Engineer: The target is a GatB/YqeY domain-containing protein from Thermodesulfobacteriota: MNIQELRKTMMLAKKNDPEKSTVLGMLLDAAQKLAKADGNRQAEEKDILAAAKRELKMAHQSIDAGIDVGNTVAILEVFIPRTKGVEETQSIVDALIAKLPEKNPKLMGQVMGKLKKEYGDELDMGITSQMVKNGLMGTENG

The starting nanobody is: EVQLVESGGGLVQAGGSLRLSCVASGITSNFNYAAWYRQPPGNERDWVATIYSSREYYADSVKGRFTVSRDNAKNTLYLQMNSLEPEDTATYYCWDRNNKIWGQGTLVTVSS

The two are predicted to dock like this:
């Protein structure tokens, strides 16, 4: 979802769902703050995702402190892509590495770039990068 | 009874400033999760600003001009409004998310 789509969703929520409208307003402002801090650029879809993750973490911390956050978590989770599980991610990584002419750690960046281009936010890049590193080094231990 | 009461509205010329207050009564509110909204004449209620866990968030139309804050000792949420424009004319409401209550509103009129 881009910035314009987020603004539209926020406007549609105004009258019927002030809680949703508030959370979306917070998300938009947080995304804009991230982009401004990163070279004073315009907020992009990646900033909405980053802001949603940050706001979701804070909402969970608030819950742990006994603060009622209402539907904040559910509203923010819509912006978090569901990532594939460990087994499915391993299969995807293994298939890509199997197509390479050699298992060479220098290909790490190329492999990660291709996975990001093809799957985007569907993969947990922390887990994925470890799997790629292990596969390109020719080891079976993690 | 639990209620929020806004005050500080009024008539002001463009370029002027106002400070709105929202006082909670019947319950202690520390405004950990609270917002200001406004409803321009003939229009729907719009989100203006939120204070949440010491962080402040603002709508595009008010950034740099409005500041939300709180004073827990006075059980009060504030909205400082500077460089007011005729487009800021609205009834301003506070919303306390934790207690799920609205205030009654305070009218701000900004003349040219």
């Amino acid at each position: 979802m881009n910035i314009q789509e987020l603004r539209k969703t926020m406007m549609l929520a105004k009258k019927n769902d002030p809680e949703k409208s508030t959370v979306l307003g917070m998300l938009l402002d947080a995304a804009q703050k991230l982009a401004k801090a990163d070279g004073n650029r315009q907020a992009e879809e990646k900033d909405i995702l980053a802001a949603a993750k940050r706001e979701l973490k804070m909402a969970h911390q608030s819950i742990d402190a006994g603060i009622d956050v209402g539907n904040t978590v559910a509203i923010l989770e819509v912006f978090i892509p569901r990532t594939k599980g460990v087994e499915e991610t391993q299969s995807i990584v293994d298939a890509l590495i199997a197509k390479l002419p050699e298992k060479n750690p220098k290909l790490m960046g190329q492999v990660m770039g291709k996975l990001k281009k093809e799957y985007g936010d569907e993969l947990d890049m922390g887990i994925t990068s470890q799997m790629v590193k292990n596969g390109l080094m020719g080891t079976e231990n993690g | 009874e639990v209620q929020l009461v806004e005050s500080g509205g009024g008539l002001v010329q463009a370029g002027g400033s106002l400070r709105l207050s929202c006082v909670a009564s019947g319950i202690t509110s520390n405004f950990n999760y609270a917002a200001w909204y406004r409803q321009p004449p003939g229009n729907e209620r719009d989100w203006v600003a939120t204070i949440y866990s010491s962080r402040e968030y603002y709508a595009d139309s008010v950034k740099g001009r409005f500041t939300v804050s709180r004073d827990n000792a006075k059980n009060t949420l504030y909205l400082q409004m500077n460089s007011l424009e005729p487009e800021d004319t609205a009834t301003y409401y506070c919303w306390d998310r934790n207690n799920k209550i609205w205030g009654q509103g305070t009218l701000v009129t900004v003349s040219s």

Analyst: Every structure and outcome here is a computed prediction, not a measurement.

Engineer: Round one gives the binder aspartate in place of Ser53, which grazes target Met58, and glycine in place of Asn98, which grazes target Ile67 and Asp68. Is the predicted binding stronger or weaker?

Analyst: Stronger, so this becomes the running best. Asp53 still grazes Met58, Gly98 makes no lasting contact, and binder Lys100 gains a salt bridge to target Asp68. Glycine may let the CDR3 loop settle differently, but neither swap can take sole credit.

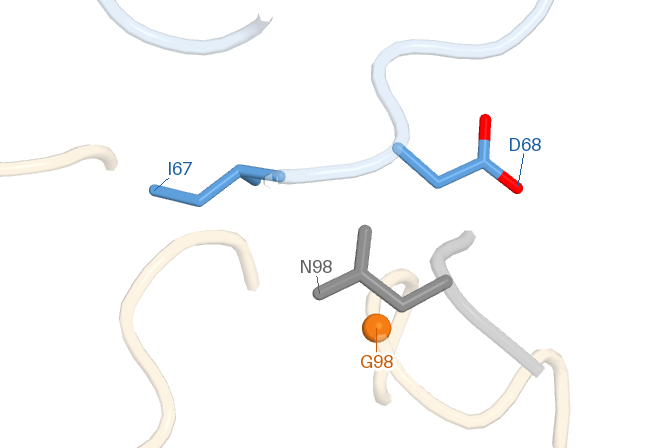
Glycine (new, orange) in place of Asn98 (old, gray), with target Ile67 and Asp68 (blue). The close-ups each come from a single predicted structure, whose polar contacts are dashed; the discussion ignores those that don't recur across predictions.

Engineer: Binder Thr50 rests against target Met26. Before I order arginine in place of Thr50, is it expected to hurt binding?

Analyst: Yes, badly. No reliable bound arrangement emerges. A long, charged side chain probably cannot fit where compact threonine meets the greasy methionine.

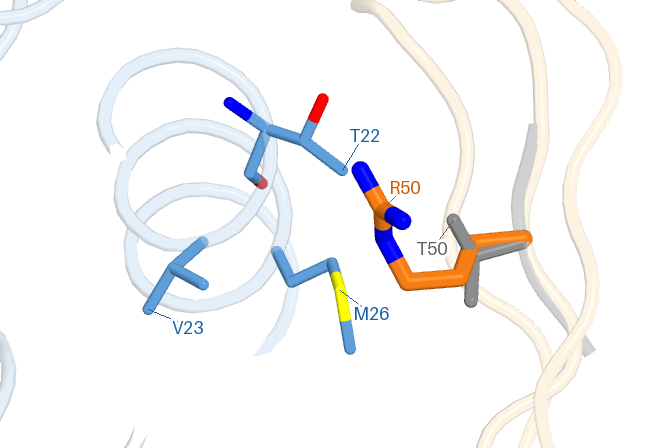
Arginine in place of Thr50, with target Thr22, Val23 and Met26.

Engineer: Take tyrosine in place of Asn32, which brushes target Ile67, and threonine in place of Glu56, whose backbone hydrogen-bonds to target Lys33. With only those differences, would binding stay the same?

Analyst: No, it is predicted to increase, and both swaps carry forward. Tyr32 lies against Ile67, plausibly covering more hydrophobic surface. Thr56 keeps the backbone bond, which needs no particular side chain. Either swap could contribute.

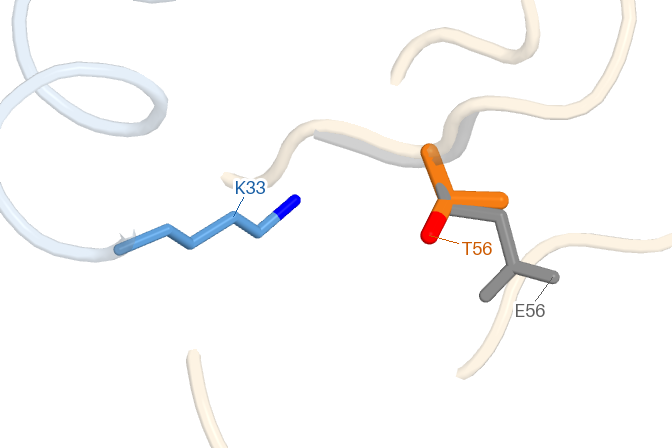
Threonine in place of Glu56, with target Lys33.

Engineer: Binder Tyr57 contacts target Met26 and hydrogen-bonds to Glu55, while binder Tyr58 makes a backbone bond to target Asp29. How do lysine in place of Tyr57 and tryptophan in place of Tyr58 change affinity?

Analyst: They are predicted to lower it sharply, leaving no dependable complex. Lysine probably cannot replace the ring's packing, though tryptophan's bulk may also interfere.

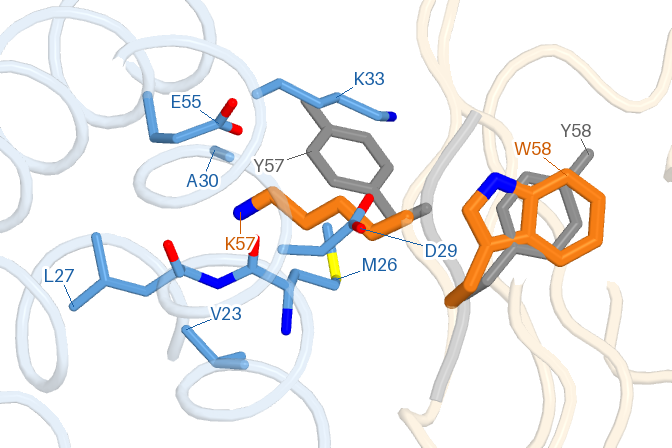
Lysine and tryptophan in place of Tyr57 and Tyr58, with target Met26, Asp29 and Glu55.

Engineer: Claim: phenylalanine in place of Tyr57, at that same contact with target Met26 and Glu55, improves on the running best. Agree or disagree?

Analyst: Disagree; modelled binding is far worse, and the binder cannot be placed with confidence. Only the hydroxyl is removed, which suggests that its hydrogen bond to Glu55 is an anchor the ring alone cannot supply.

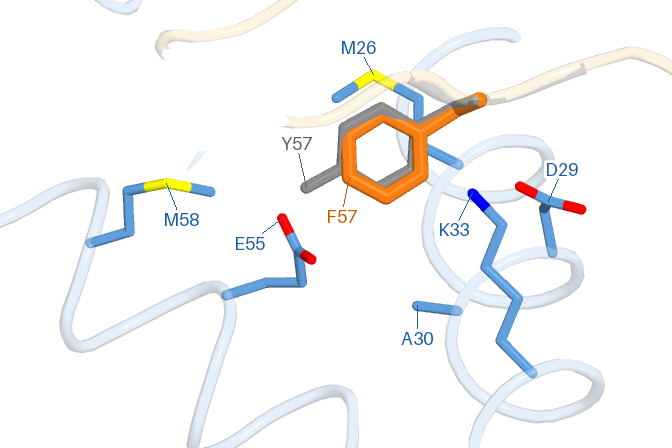
Phenylalanine in place of Tyr57, with target Met26 and Glu55.

Engineer: Say we put aspartate in place of Tyr32, which leans on target Ile67. Gain, loss, or no real change?

Analyst: A predicted gain, and the new running best. Asp32 still meets Ile67. Binder Asp53 now touches it too, and binder Asp53 and Arg55 take over from Tyr52 in hydrogen-bonding to target Ser62. The smaller residue may let the neighbouring CDR2 loop reseat.

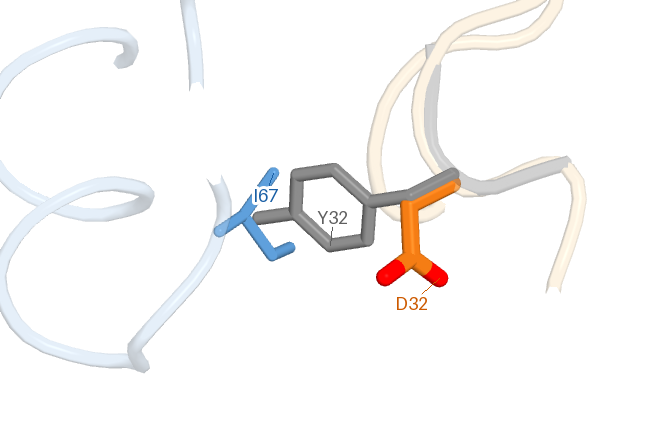
Aspartate in place of Tyr32, with target Ile67.

Engineer: Binder Tyr33 sits against target Met26 and Val69 and hydrogen-bonds to Thr72. With serine in place of Tyr33, plus arginine in place of Tyr58, the backbone partner of target Asp29, is the binder stronger or weaker?

Analyst: Much weaker in the prediction, with no trustworthy placement. Serine is probably too short to do tyrosine's job, but the arginine may share the blame.

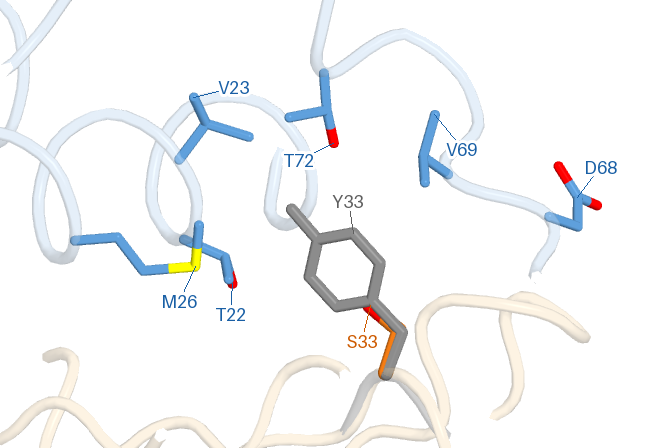
Serine in place of Tyr33, with target Met26, Val69 and Thr72.

Engineer: Now pair arginine in place of Tyr58, beside target Asp29, with asparagine in place of Lys100, which skims target Glu19. Before I order that, does it hurt?

Analyst: Yes, computed binding suffers greatly, and no convincing complex forms. The modest contacts of the old residues don't explain this. Arg58 is a suspect, appearing in both this round and the previous one, but neither isolates it.

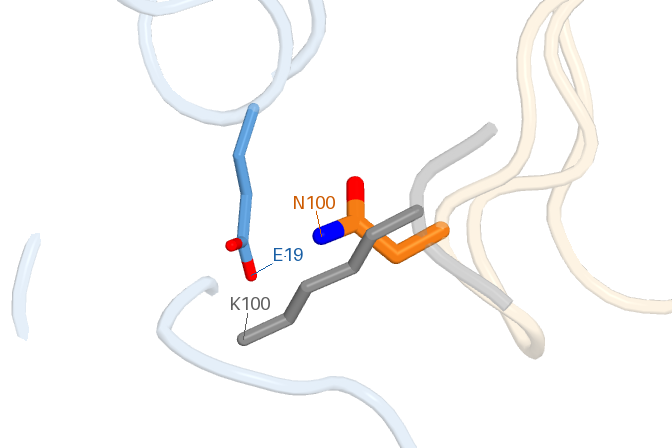
Asparagine in place of Lys100, with target Glu19.

Engineer: Binder Tyr52 touches target Met26, Ser62 and Val69. Binder Arg97 lies against target Val69 and Gly70 and forms salt bridges with Glu19 and Asp68. Would binding stay the same with valine in place of Tyr52 and leucine in place of Arg97?

Analyst: No, it is expected to fall steeply. The binder shifts to another site, with Val52 against target Asp94 and Ala95, and Leu97 just reaching Ala95. Losing the ring and the charge together probably leaves too little to hold the original site.

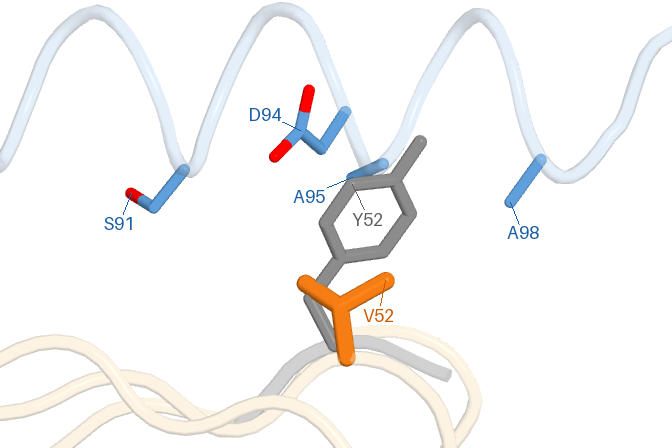
Valine in place of Tyr52, with target Asp94 and Ala95.

Engineer: How does affinity respond to alanine in place of Thr56 and isoleucine in place of Tyr58? The old residues make backbone bonds to target Lys33 and Asp29, respectively.

Analyst: Predicted affinity is about unchanged, so the running best stays. Both bonds survive, suggesting that these positions work mainly through their backbone and accept some other side chains.

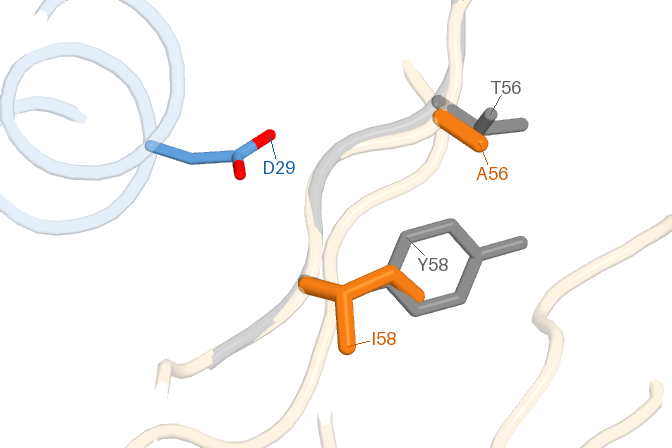
Alanine and isoleucine in place of Thr56 and Tyr58, with target Asp29.

Engineer: Binder Tyr33 and Tyr52 both cover target Met26 and Val69, with the former bonding to target Thr72. Claim: glutamine in place of Tyr33 and phenylalanine in place of Tyr52 make a better binder. Agree?

Analyst: Disagree; it is modelled as about equal and isn't kept. Gln33 hydrogen-bonds to the backbone of target Asp68, while Phe52 covers target Met26, Val69 and Thr72. The remaining ring may keep this hydrophobic patch adequately buried.

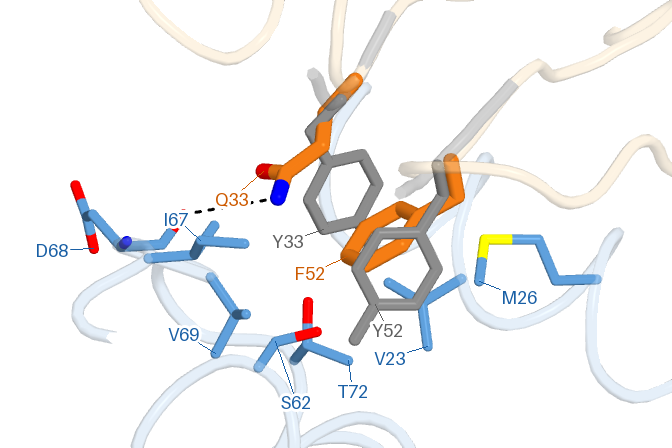
Glutamine and phenylalanine in place of Tyr33 and Tyr52, with target Met26, Asp68, Val69 and Thr72.

Engineer: Suppose we use glycine in place of Tyr52, on that same patch, and aspartate in place of Tyr58, whose backbone binds target Asp29. Gain, loss, or no change?

Analyst: A large predicted loss, without a credible bound structure. Glycine likely leaves a hole over target Met26, and aspartate may repel Asp29. Their effects can't be separated.

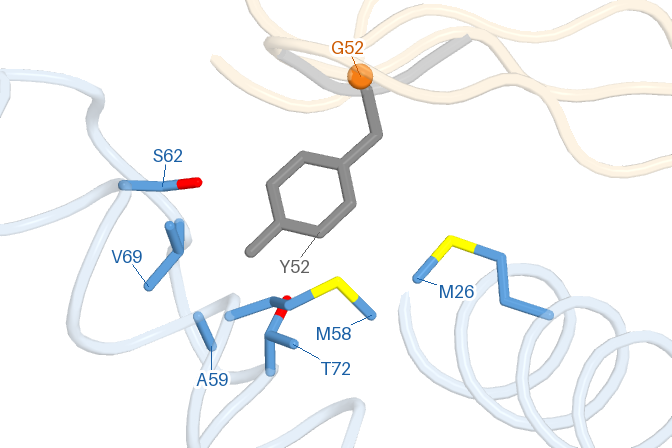
Glycine in place of Tyr52, with target Met26, Ser62 and Val69.

Engineer: Consider lysine in place of Tyr33, which meets target Met26, Val69 and Thr72, and serine in place of Thr56, backbone-bonded to target Lys33. Stronger or weaker than the running best?

Analyst: Far weaker, as computed, and the binder's position is uncertain. Since position 56 accepts glutamate, threonine and alanine, the likelier cause is a charge pushed against the hydrophobic patch.

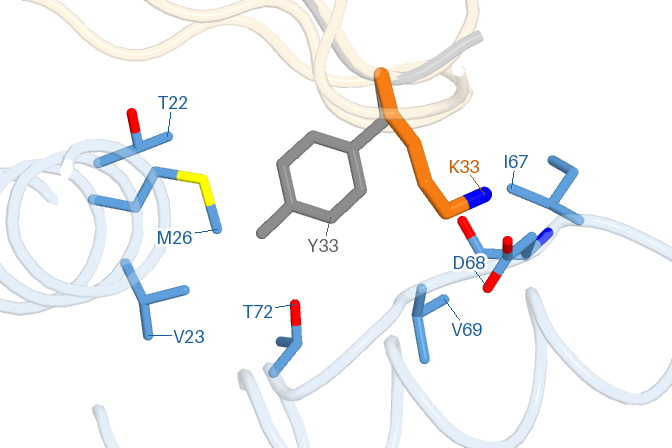
Lysine in place of Tyr33, with target Met26, Val69 and Thr72.

Engineer: Binder Asp32 touches target Ile67, and binder Arg97 pairs with target Glu19 and Asp68. If I order tryptophan in place of Asp32 and threonine in place of Arg97, does binding suffer?

Analyst: Yes, it is predicted to. Trp32 still contacts Ile67, but Thr97 retains only target Val69. Both salt bridges go, as do the bonds from binder Asp53 and Arg55 to target Ser62. Either loss could matter.

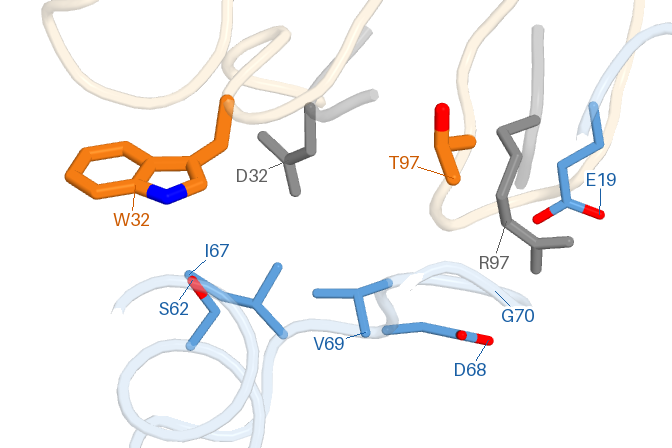
Tryptophan and threonine in place of Asp32 and Arg97, with target Glu19, Ile67, Asp68 and Val69.

Engineer: Take glutamine in place of Tyr33, again at target Met26, Val69 and Thr72, with glutamate in place of Asp53, which bonds to target Ser62 and touches Ile67. Would binding hold steady?

Analyst: No, modelled binding drops heavily, with no well-defined complex. Glutamine is tolerated alongside Phe52, so perhaps the longer glutamate fits poorly at Ser62, or glutamine depends on that phenylalanine.

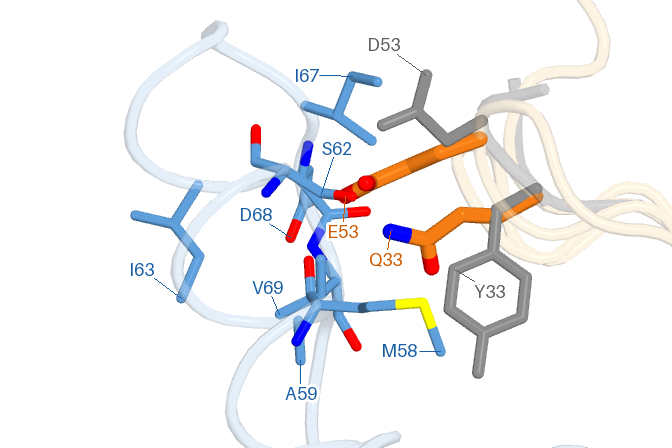
Glutamine and glutamate in place of Tyr33 and Asp53, with target Ser62, Ile67 and Val69.

Engineer: What happens to affinity with isoleucine in place of Asp32, against target Ile67, and leucine in place of Tyr58, backbone-bonded to target Asp29?

Analyst: It is expected to fall. Ile32 keeps the Ile67 contact, but Leu58 only brushes Asp29, and binder Asp53 and Arg55 again cede their bonds with target Ser62 to Tyr52. That network may rely on Asp32, though the lost backbone bond could also count.

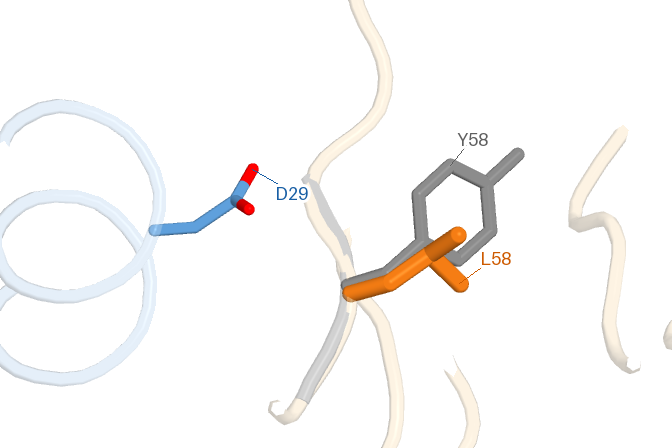
Leucine in place of Tyr58, with target Asp29.

Engineer: Say we engineer alanine in place of Tyr33 and glycine in place of Tyr52, the rings over target Met26 and Val69. Gain, loss, or no real change?

Analyst: A severe predicted loss, with no reliable fit to the target. Such small residues presumably leave the patch uncovered.

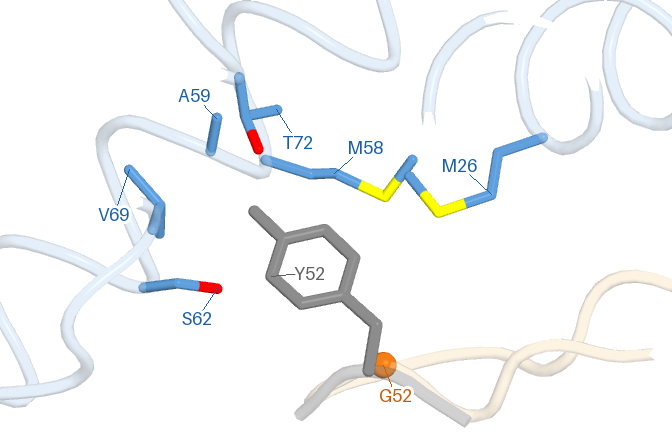
Glycine in place of Tyr52, with target Met26, Val69 and Thr72.

Engineer: Which design comes out best overall?

Analyst: The one carrying Asp32, Asp53, Thr56 and Gly98. It is predicted to bind far better than the start, with a confidently modelled interface: EVQLVESGGGLVQAGGSLRLSCVASGITSNFDYAAWYRQPPGNERDWVATIYDSRTYYADSVKGRFTVSRDNAKNTLYLQMNSLEPEDTATYYCWDRGNKIWGQGTLVTVSS

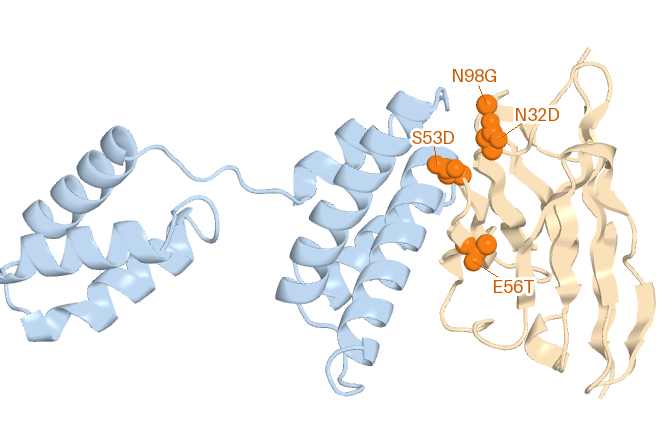
The whole final complex, with the target pale blue, the binder pale orange and side chains that differ from the start as orange spheres.

Engineer: So what does this target want from a binder?

Analyst: The predictions favor aromatic cover around target Met26 and Val69, edged with polar contacts. On the binder, keep Tyr57 with its hydroxyl, a compact residue like Thr50, and a ring at 52, supported by Tyr33. Glutamine at 33 holds up only in the variant with Phe52. Aspartate at 32 appears to help binder Asp53 and Arg55 reach target Ser62, and arginine at 97 suits the target's acidic Glu19 and Asp68.

Binder positions 56 and 58 allow some variety, provided their backbone bonds survive. Framework Asp46, Asp60 and Lys63 form salt bridges and Trp47 adds packing, though no round tests them. Avoid arginine at 50 and phenylalanine at 57. On the less direct evidence of paired swaps, also avoid small residues at 33 or 52, lysine at 33, a charge at 58, and removing the charge at 97.